# A minibinder against bacterial ribosomal protein uL18

The binder covers a β-sheet face of bacterial large ribosomal subunit protein uL18, where aromatic, aliphatic and small polar side chains lie between loops and a stretch of helix. All structures and binding effects here are computed, and however plausible, they have not been measured.

Target: MPNSIESRLRRARQTRAKIAELKVVRLAIHRSNSHIYAQLIDGSGSKVLASASTLEPELRKELPNGGTVTAAAVVGKRVAEKARGLGIETVAFDRSGFKYHGRVKALADAARENGLKF

Starting binder, 80 residues: MEEFREFVRFFLLEIMQKYGLPKPSPEREERLYRLVDRMKDDESRDRFLDLLARIGYDLNPAEREAIMERIEAGAEKILQ

Predicted starting complex, target first:
């Protein structure tokens, strides 16, 4: 039997495999000290359908500090708007190992407020 | 660390899609990912993501054939 750590990692892998089997669009995020990125990835994992980030030229002008909770909310709204333009409503949220609070939570909350379900 | 490599993979995929290019060869991807794996701090990672963002947002069709060379050269410069 795997130990408790391996059991947790196995369950996470099983969840990701089930998501891929169902072909659900994934909202994946990555953050650094200075920026936050969000990508909509198709269920096969082979195509990026849309993305938003604090490095976009328009957002660089609007948000000189991309490492804030406010900037994360803007990115969340923007990626949700792009998803809506593609007819995407339901996604699987993949926080990529980042804790669900602060900027990650702000992005997620803004995405939900702008029409994404997860 | 694996999270950063995976994010770079999807960012690169998006760039290739925007330029209408196929995925890089496995040898080319592996060479890039060895460089990416050496980026151990937020400063080097942010500089690399800034490079990728400039390439992906400031599309230049005339340089389509050199995109992977630009990315690799930028990664090497960041690691110097």
């Amino acid at each position: 039997m795997p130990n408790s750590i391996e059991s947790r990692l196995r369950r996470a892998r099983q969840t990701r495999a089930k998501i891929a089997e169902l072909k659900v669009v994934r909202l994946a995020i990555h953050r650094s000290n200075s920026h936050i990125y969000a990508q909509l990835i198709d269920g096969s994992g082979s195509k990026v359908l849309a993305s938003a980030s604090t490095l976009e030229p328009e957002l660089r002008k609007e948000l000189p500090n991309g490492g804030t909770v406010t900037a994360a909310a803007v990115v969340g709204k923007r990626v949700a708007e792009k998803a809506r333009g593609l007819g995407i409503e339901t996604v699987a949220f993949d926080r990529s190992g980042f804790k669900y609070h602060g900027r990650v939570k702000a992005l997620a909350d803004a995405a939900r407020e702008n029409g994404l379900k997860f | 660390m694996e999270e950063f490599r995976e994010f770079v993979r999807f960012f690169l995929l998006e760039i290739m899609q925007k330029y209408g290019l196929p995925k890089p060869s496995p040898e080319r991807e592996e060479r890039l990912y060895r460089l990416v794996d050496r980026m151990k701090d937020d400063e080097s990672r942010d500089r690399f993501l800034d490079l990728l963002a400039r390439i992906g947002y400031d599309l230049n069709p005339a340089e389509r054939e050199a995109i992977m060379e630009r990315i690799e050269a930028g990664a090497e410069k960041i690691l110097q």

Binder helices 1 and 3 form the interface. Each mutant is built on, and compared with, the best design so far, called the incumbent.

## D46->E, L49->K

Binder D46 hydrogen-bonds to target S32, and L49 rests against target H30 and Y37. The mutant ranks worse. E46 reaches the target's N33 backbone, but K49 only grazes the surface, suggesting that a charge substitutes poorly for nonpolar packing.

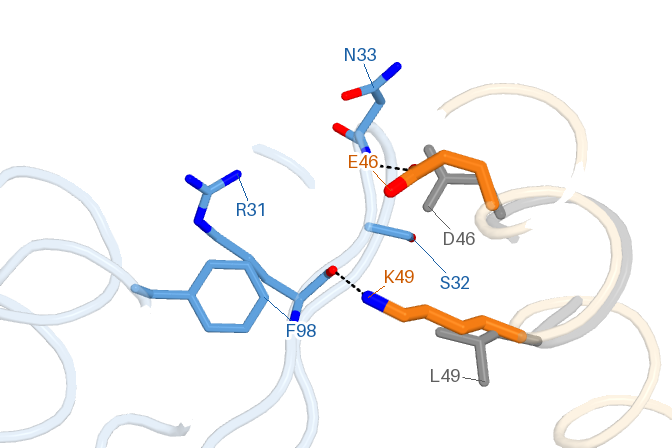
D46->E and L49->K near target R31, S32 and N33, old binder overlaid on the new pose, with old side chains gray, new ones orange and target residues blue. In every panel, a dashed line is a polar contact in that particular model; some don't hold up in repeat predictions, and the text doesn't count them.

## F7->W, F11->Y, L13->F

Binder F7 touches target H30, Y37 and Q39; F11 also meets Y37, and L13 covers target S46, K47 and V48. Predicted binding is reduced. No reliable pose emerges, so crowding by the larger side chains is only a guess.

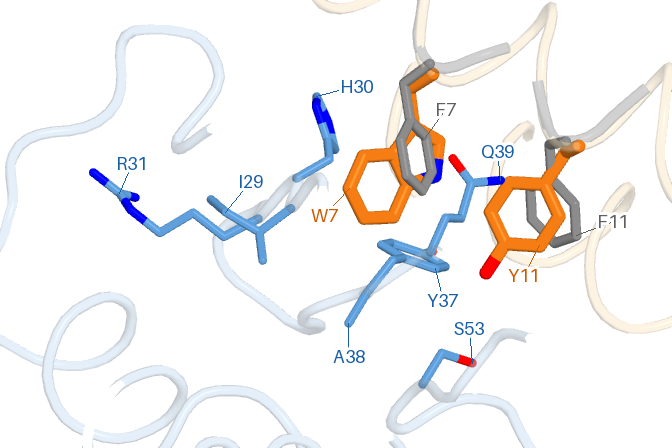
F7->W and F11->Y, overlaid on the earlier pose, near target H30, Y37 and Q39.

## L13->N, D42->K

Binder L13 lies along the target's S46–V48 loop, while D42 brushes target N33. The calculation disfavors the pair. N13 loses the loop, and K42 approaches target R31; lost packing and charge repulsion may both contribute.

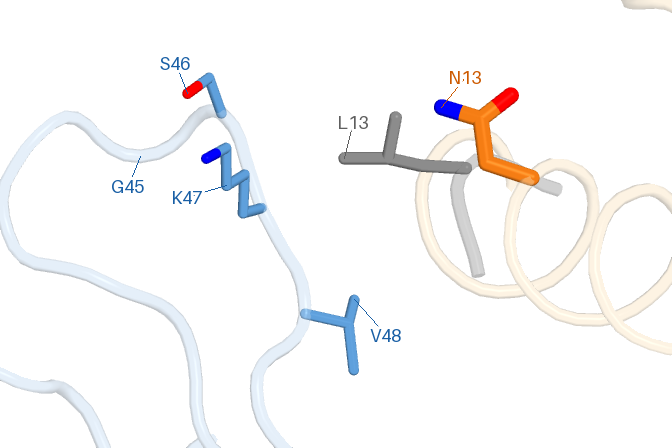
L13->N beside target S46, K47 and V48.

## E3->H, F10->T, A53->I

Binder E3 touches target S96, F10 spans target R26, I41, G45 and V48, and A53 meets target L55. This mutant ranks better and becomes the incumbent. H3 adds target G97, T10 hydrogen-bonds to target Q39, and I53 adds target Y37, to which binder E14 now bonds too. Satisfying polar groups while extending packing probably helps, though no single edit can be credited.

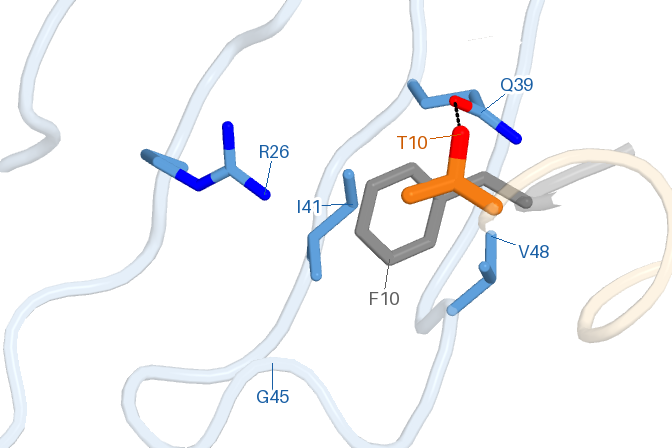
F10->T among target R26, Q39, I41 and V48.

## H3->D, F11->P, Q17->K

Binder H3 contacts target S96 and G97, F11 skims target Y37 and Q39, and Q17 touches target K47 and bonds to the V48 backbone. Predicted binding is greatly reduced. The binder cannot be placed reliably, perhaps because proline disrupts helix 1.

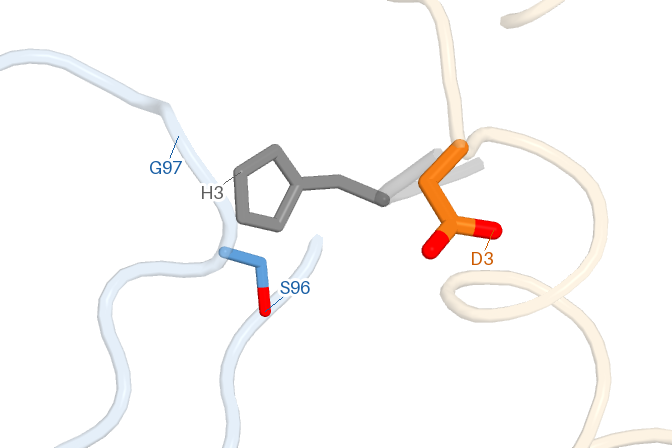
H3->D, overlaid on the earlier pose, near target S96 and G97.

## E14->H, I53->H

Binder E14 hydrogen-bonds to target Y37, Q39 and S51, while I53 sits against target Y37 and L55. The mutant ranks far worse. The pose shifts, and although H53 gains a bond to target S53, H14 retains only contact with target V48. Histidine apparently cannot reproduce the carboxylate's network.

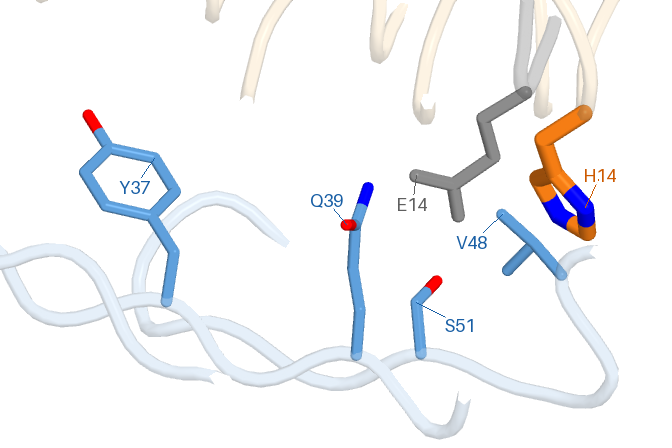
E14->H among target Y37, Q39, V48 and S51.

## K18->R, L49->M

Binder K18 has no lasting target contact; L49 now touches target H30 and R31. Predicted binding is improved, and both edits carry forward. M49 extends to target S32, whereas R18 merely brushes target S51. Flexible methionine may fit the sheet better, but its effect is not isolated.

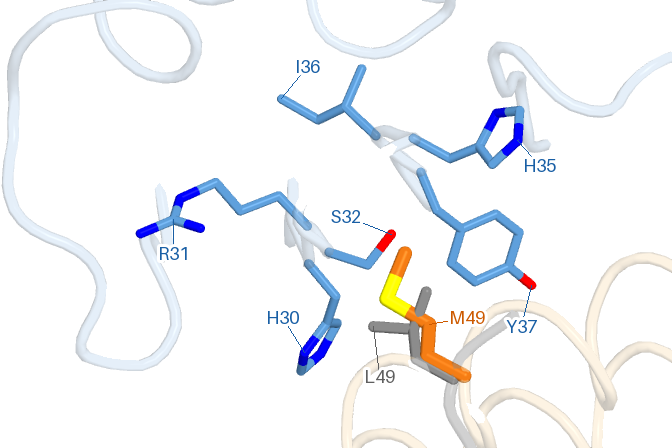
L49->M beside target H30, R31 and S32.

## Q17->E, D58->Q

Binder Q17 bonds to the target's V48 backbone, and D58 forms a salt bridge with target R60. The calculation strongly disfavors this mutant. In a shifted pose, E17 pairs with target K47, but both original interactions vanish. The new salt bridge seems insufficient compensation.

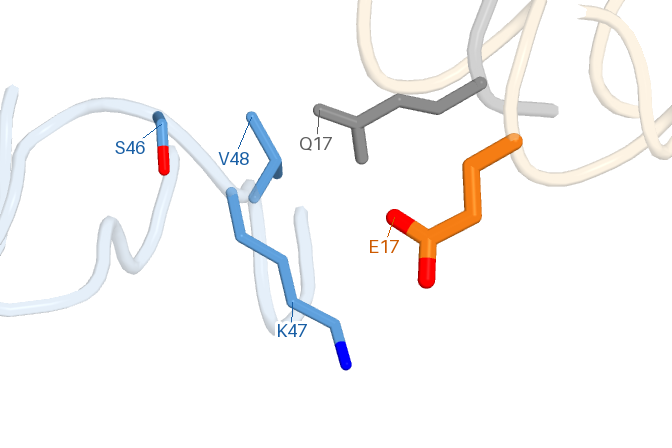
Q17->E near target S46, K47 and V48.

## F7->Y, Y57->N

Binder F7 contacts target H30 and Y37; Y57 bonds to target S53 and lies across L55, E56 and P57. The pair ranks far worse. With no dependable pose, loss of the ring at 57 is a plausible but unconfirmed cause.

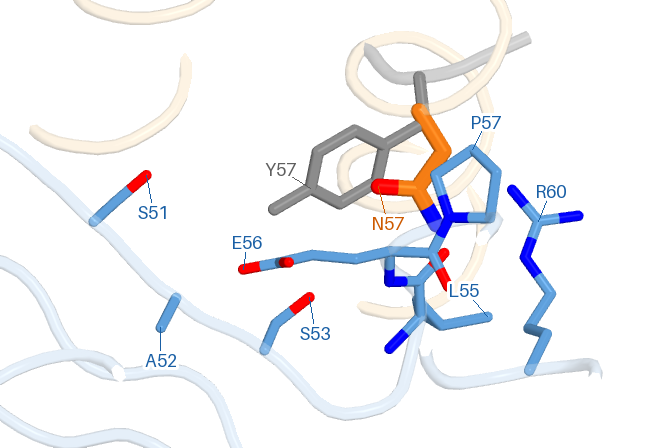
Y57->N, overlaid on the earlier pose, near target S53, L55 and P57.

## Q17->Y, R54->L, Y57->Q

Binder Q17 and Y57 bond to target V48 and S53, respectively, while R54 touches target L55 near the like-charged R60. Predicted binding is sharply reduced. The pose is uncertain; any relief of repulsion may be outweighed by lost hydrogen bonds and packing.

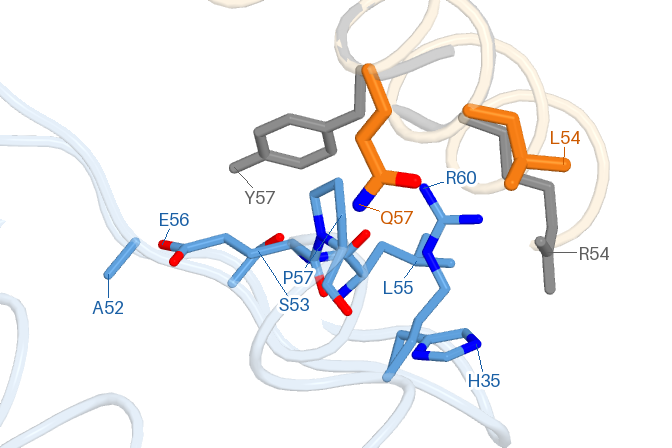
Y57->Q and R54->L, overlaid on the earlier pose, near target S53, L55 and R60.

## L13->E, D46->E, D50->L

Binder L13 covers the target's S46–V48 loop, D46 bonds to the target's N33 backbone, and D50 to target S32. This combination is strongly disfavored by the calculation. No trustworthy pose results, possibly because a packing site becomes charged and a polar site nonpolar.

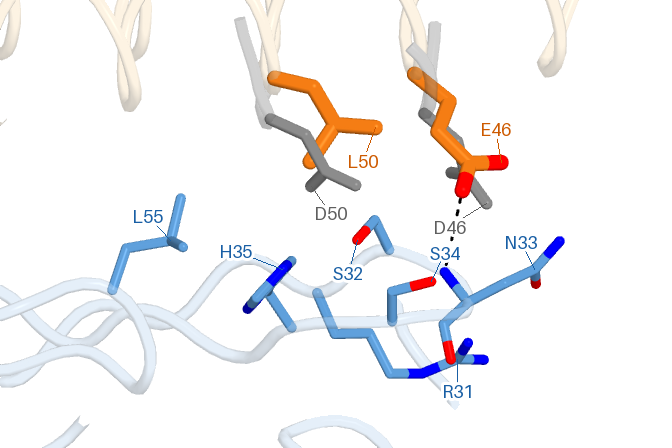
D46->E and D50->L near target S32, N33 and H35.

## E6->K, F11->V, Y57->E

Binder E6 forms a salt bridge with target R26, F11 touches target Y37, and Y57 covers target L55–P57. The mutant ranks far worse. It docks differently: V11 still meets Y37, but K6 has no partner and E57 moves to target S32–S34. The charge reversal and missing tyrosine probably undermine the original arrangement.

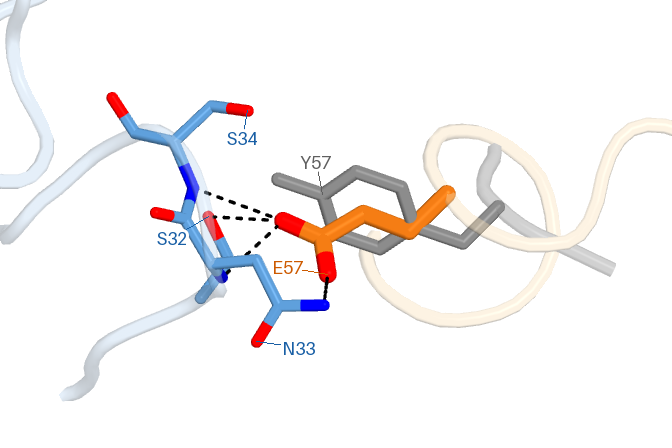
Y57->E near target S32, N33 and S34, with the old binder overlaid on the new pose.

## M49->I, D50->I

Binder M49 lies along target H30–S32, and D50 bonds to target S32. Predicted binding is much reduced. I49 keeps only H30, I50 makes no lasting contact, and binder Y57 loses its bond to target S53. Isoleucine seems to lack the reach for one site and the polarity for the other.

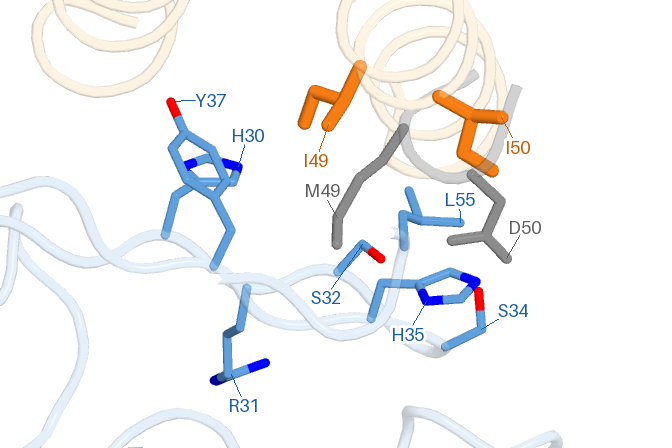
M49->I and D50->I near target H30, R31 and S32.

## H3->Q, M49->A

Binder H3 meets target S96 and G97, while M49 spans target H30–S32. The pair ranks worse. Q3 retains only S96 and A49 only H30, so thinner packing is the likely cost.

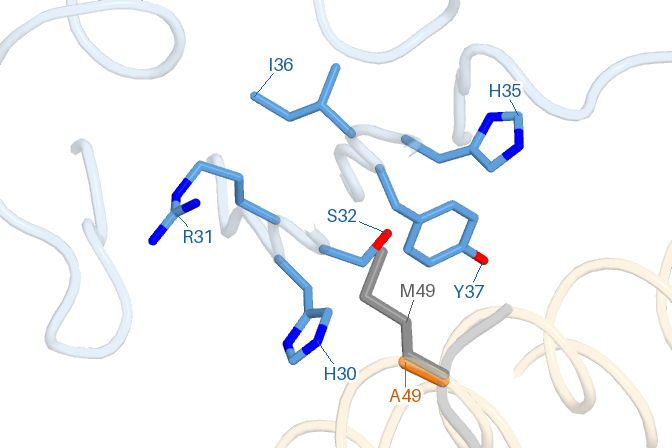
M49->A beside target H30, R31 and S32.

## R9->Y, L13->A

Binder R9 bonds to the target's G45 backbone, close to the like-charged target R26; L13 covers target S46–V48. The calculation strongly disfavors the mutant. Y9 disengages, A13 scarcely reaches S46, and in the shifted pose binder E14 loses its bonds to target Y37 and Q39. Holding this loop may keep helix 1 aligned.

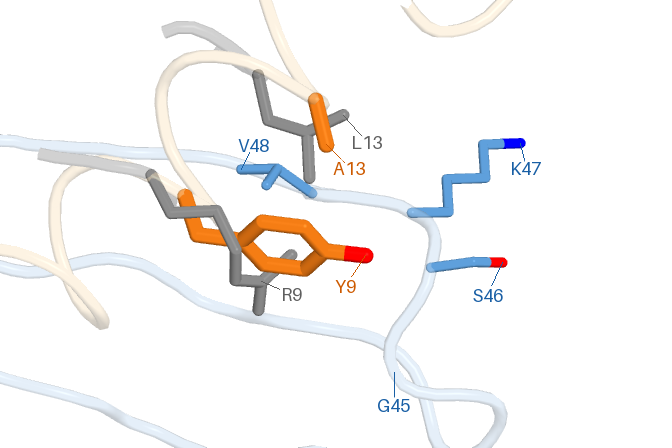
L13->A and R9->Y near target G45, S46, K47 and V48.

## F11->L, L52->A

Binder F11 touches target Y37, while L52 has no persistent target contact. The mutant ranks better and replaces the incumbent. L11 keeps Y37, A52 stays off the interface, and binder D50 gains contact with target H35. Smaller side chains may let the helices settle, but the contacts do not clearly explain the gain.

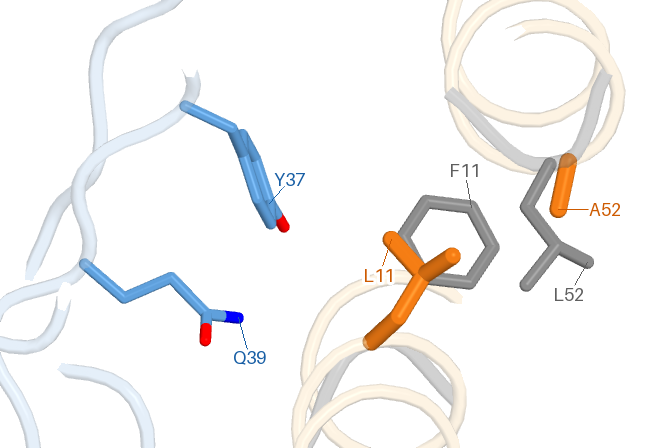
F11->L and L52->A, with target Y37 and Q39.

## What the target wants

The best design ranks far better than the start and has a confidently predicted interface. It carries E3->H, F10->T, F11->L, K18->R, L49->M, L52->A and A53->I.

Final binder: MEHFREFVRTLLLEIMQRYGLPKPSPEREERLYRLVDRMKDDESRDRFMDLAIRIGYDLNPAEREAIMERIEAGAEKILQ

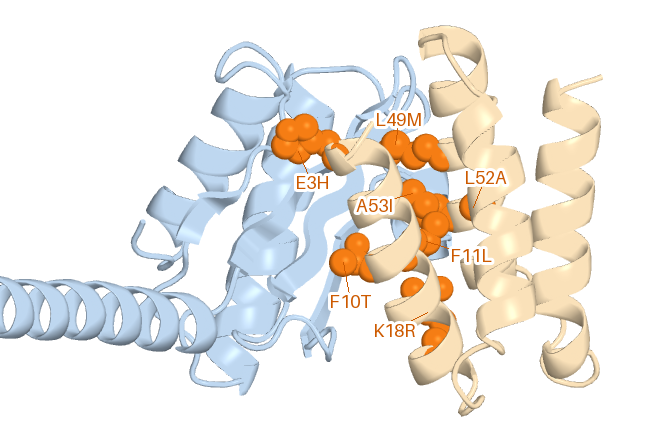
The final complex, target pale blue and binder pale orange, with side chains changed from the start as orange spheres.

On binder helix 1, the predictions favor a polar center: T10 and E14 hydrogen-bond to target Q39, and E14 also to target Y37 and S51. Around it, nonpolar F7 and L11 meet target Y37, and H3 touches target S96 and G97. The target's G45–V48 loop takes leucine at binder position 13 and backbone hydrogen bonds from R9 and Q17.

On helix 3, they favor flexible, nonpolar M49, aspartates at 46 and 50 beside target S32 and N33, aliphatic I53 against target Y37 and L55, and tyrosine at 57 for both packing and hydrogen bonding. Acidic binder residues 6 and 58 complement target R26 and R60.

The predictions disfavor mutants with proline in helix 1, broken salt bridges, or replacements of binder L13, E14, Q17 or Y57. Because every mutant combines edits, these preferences at single positions remain inferences.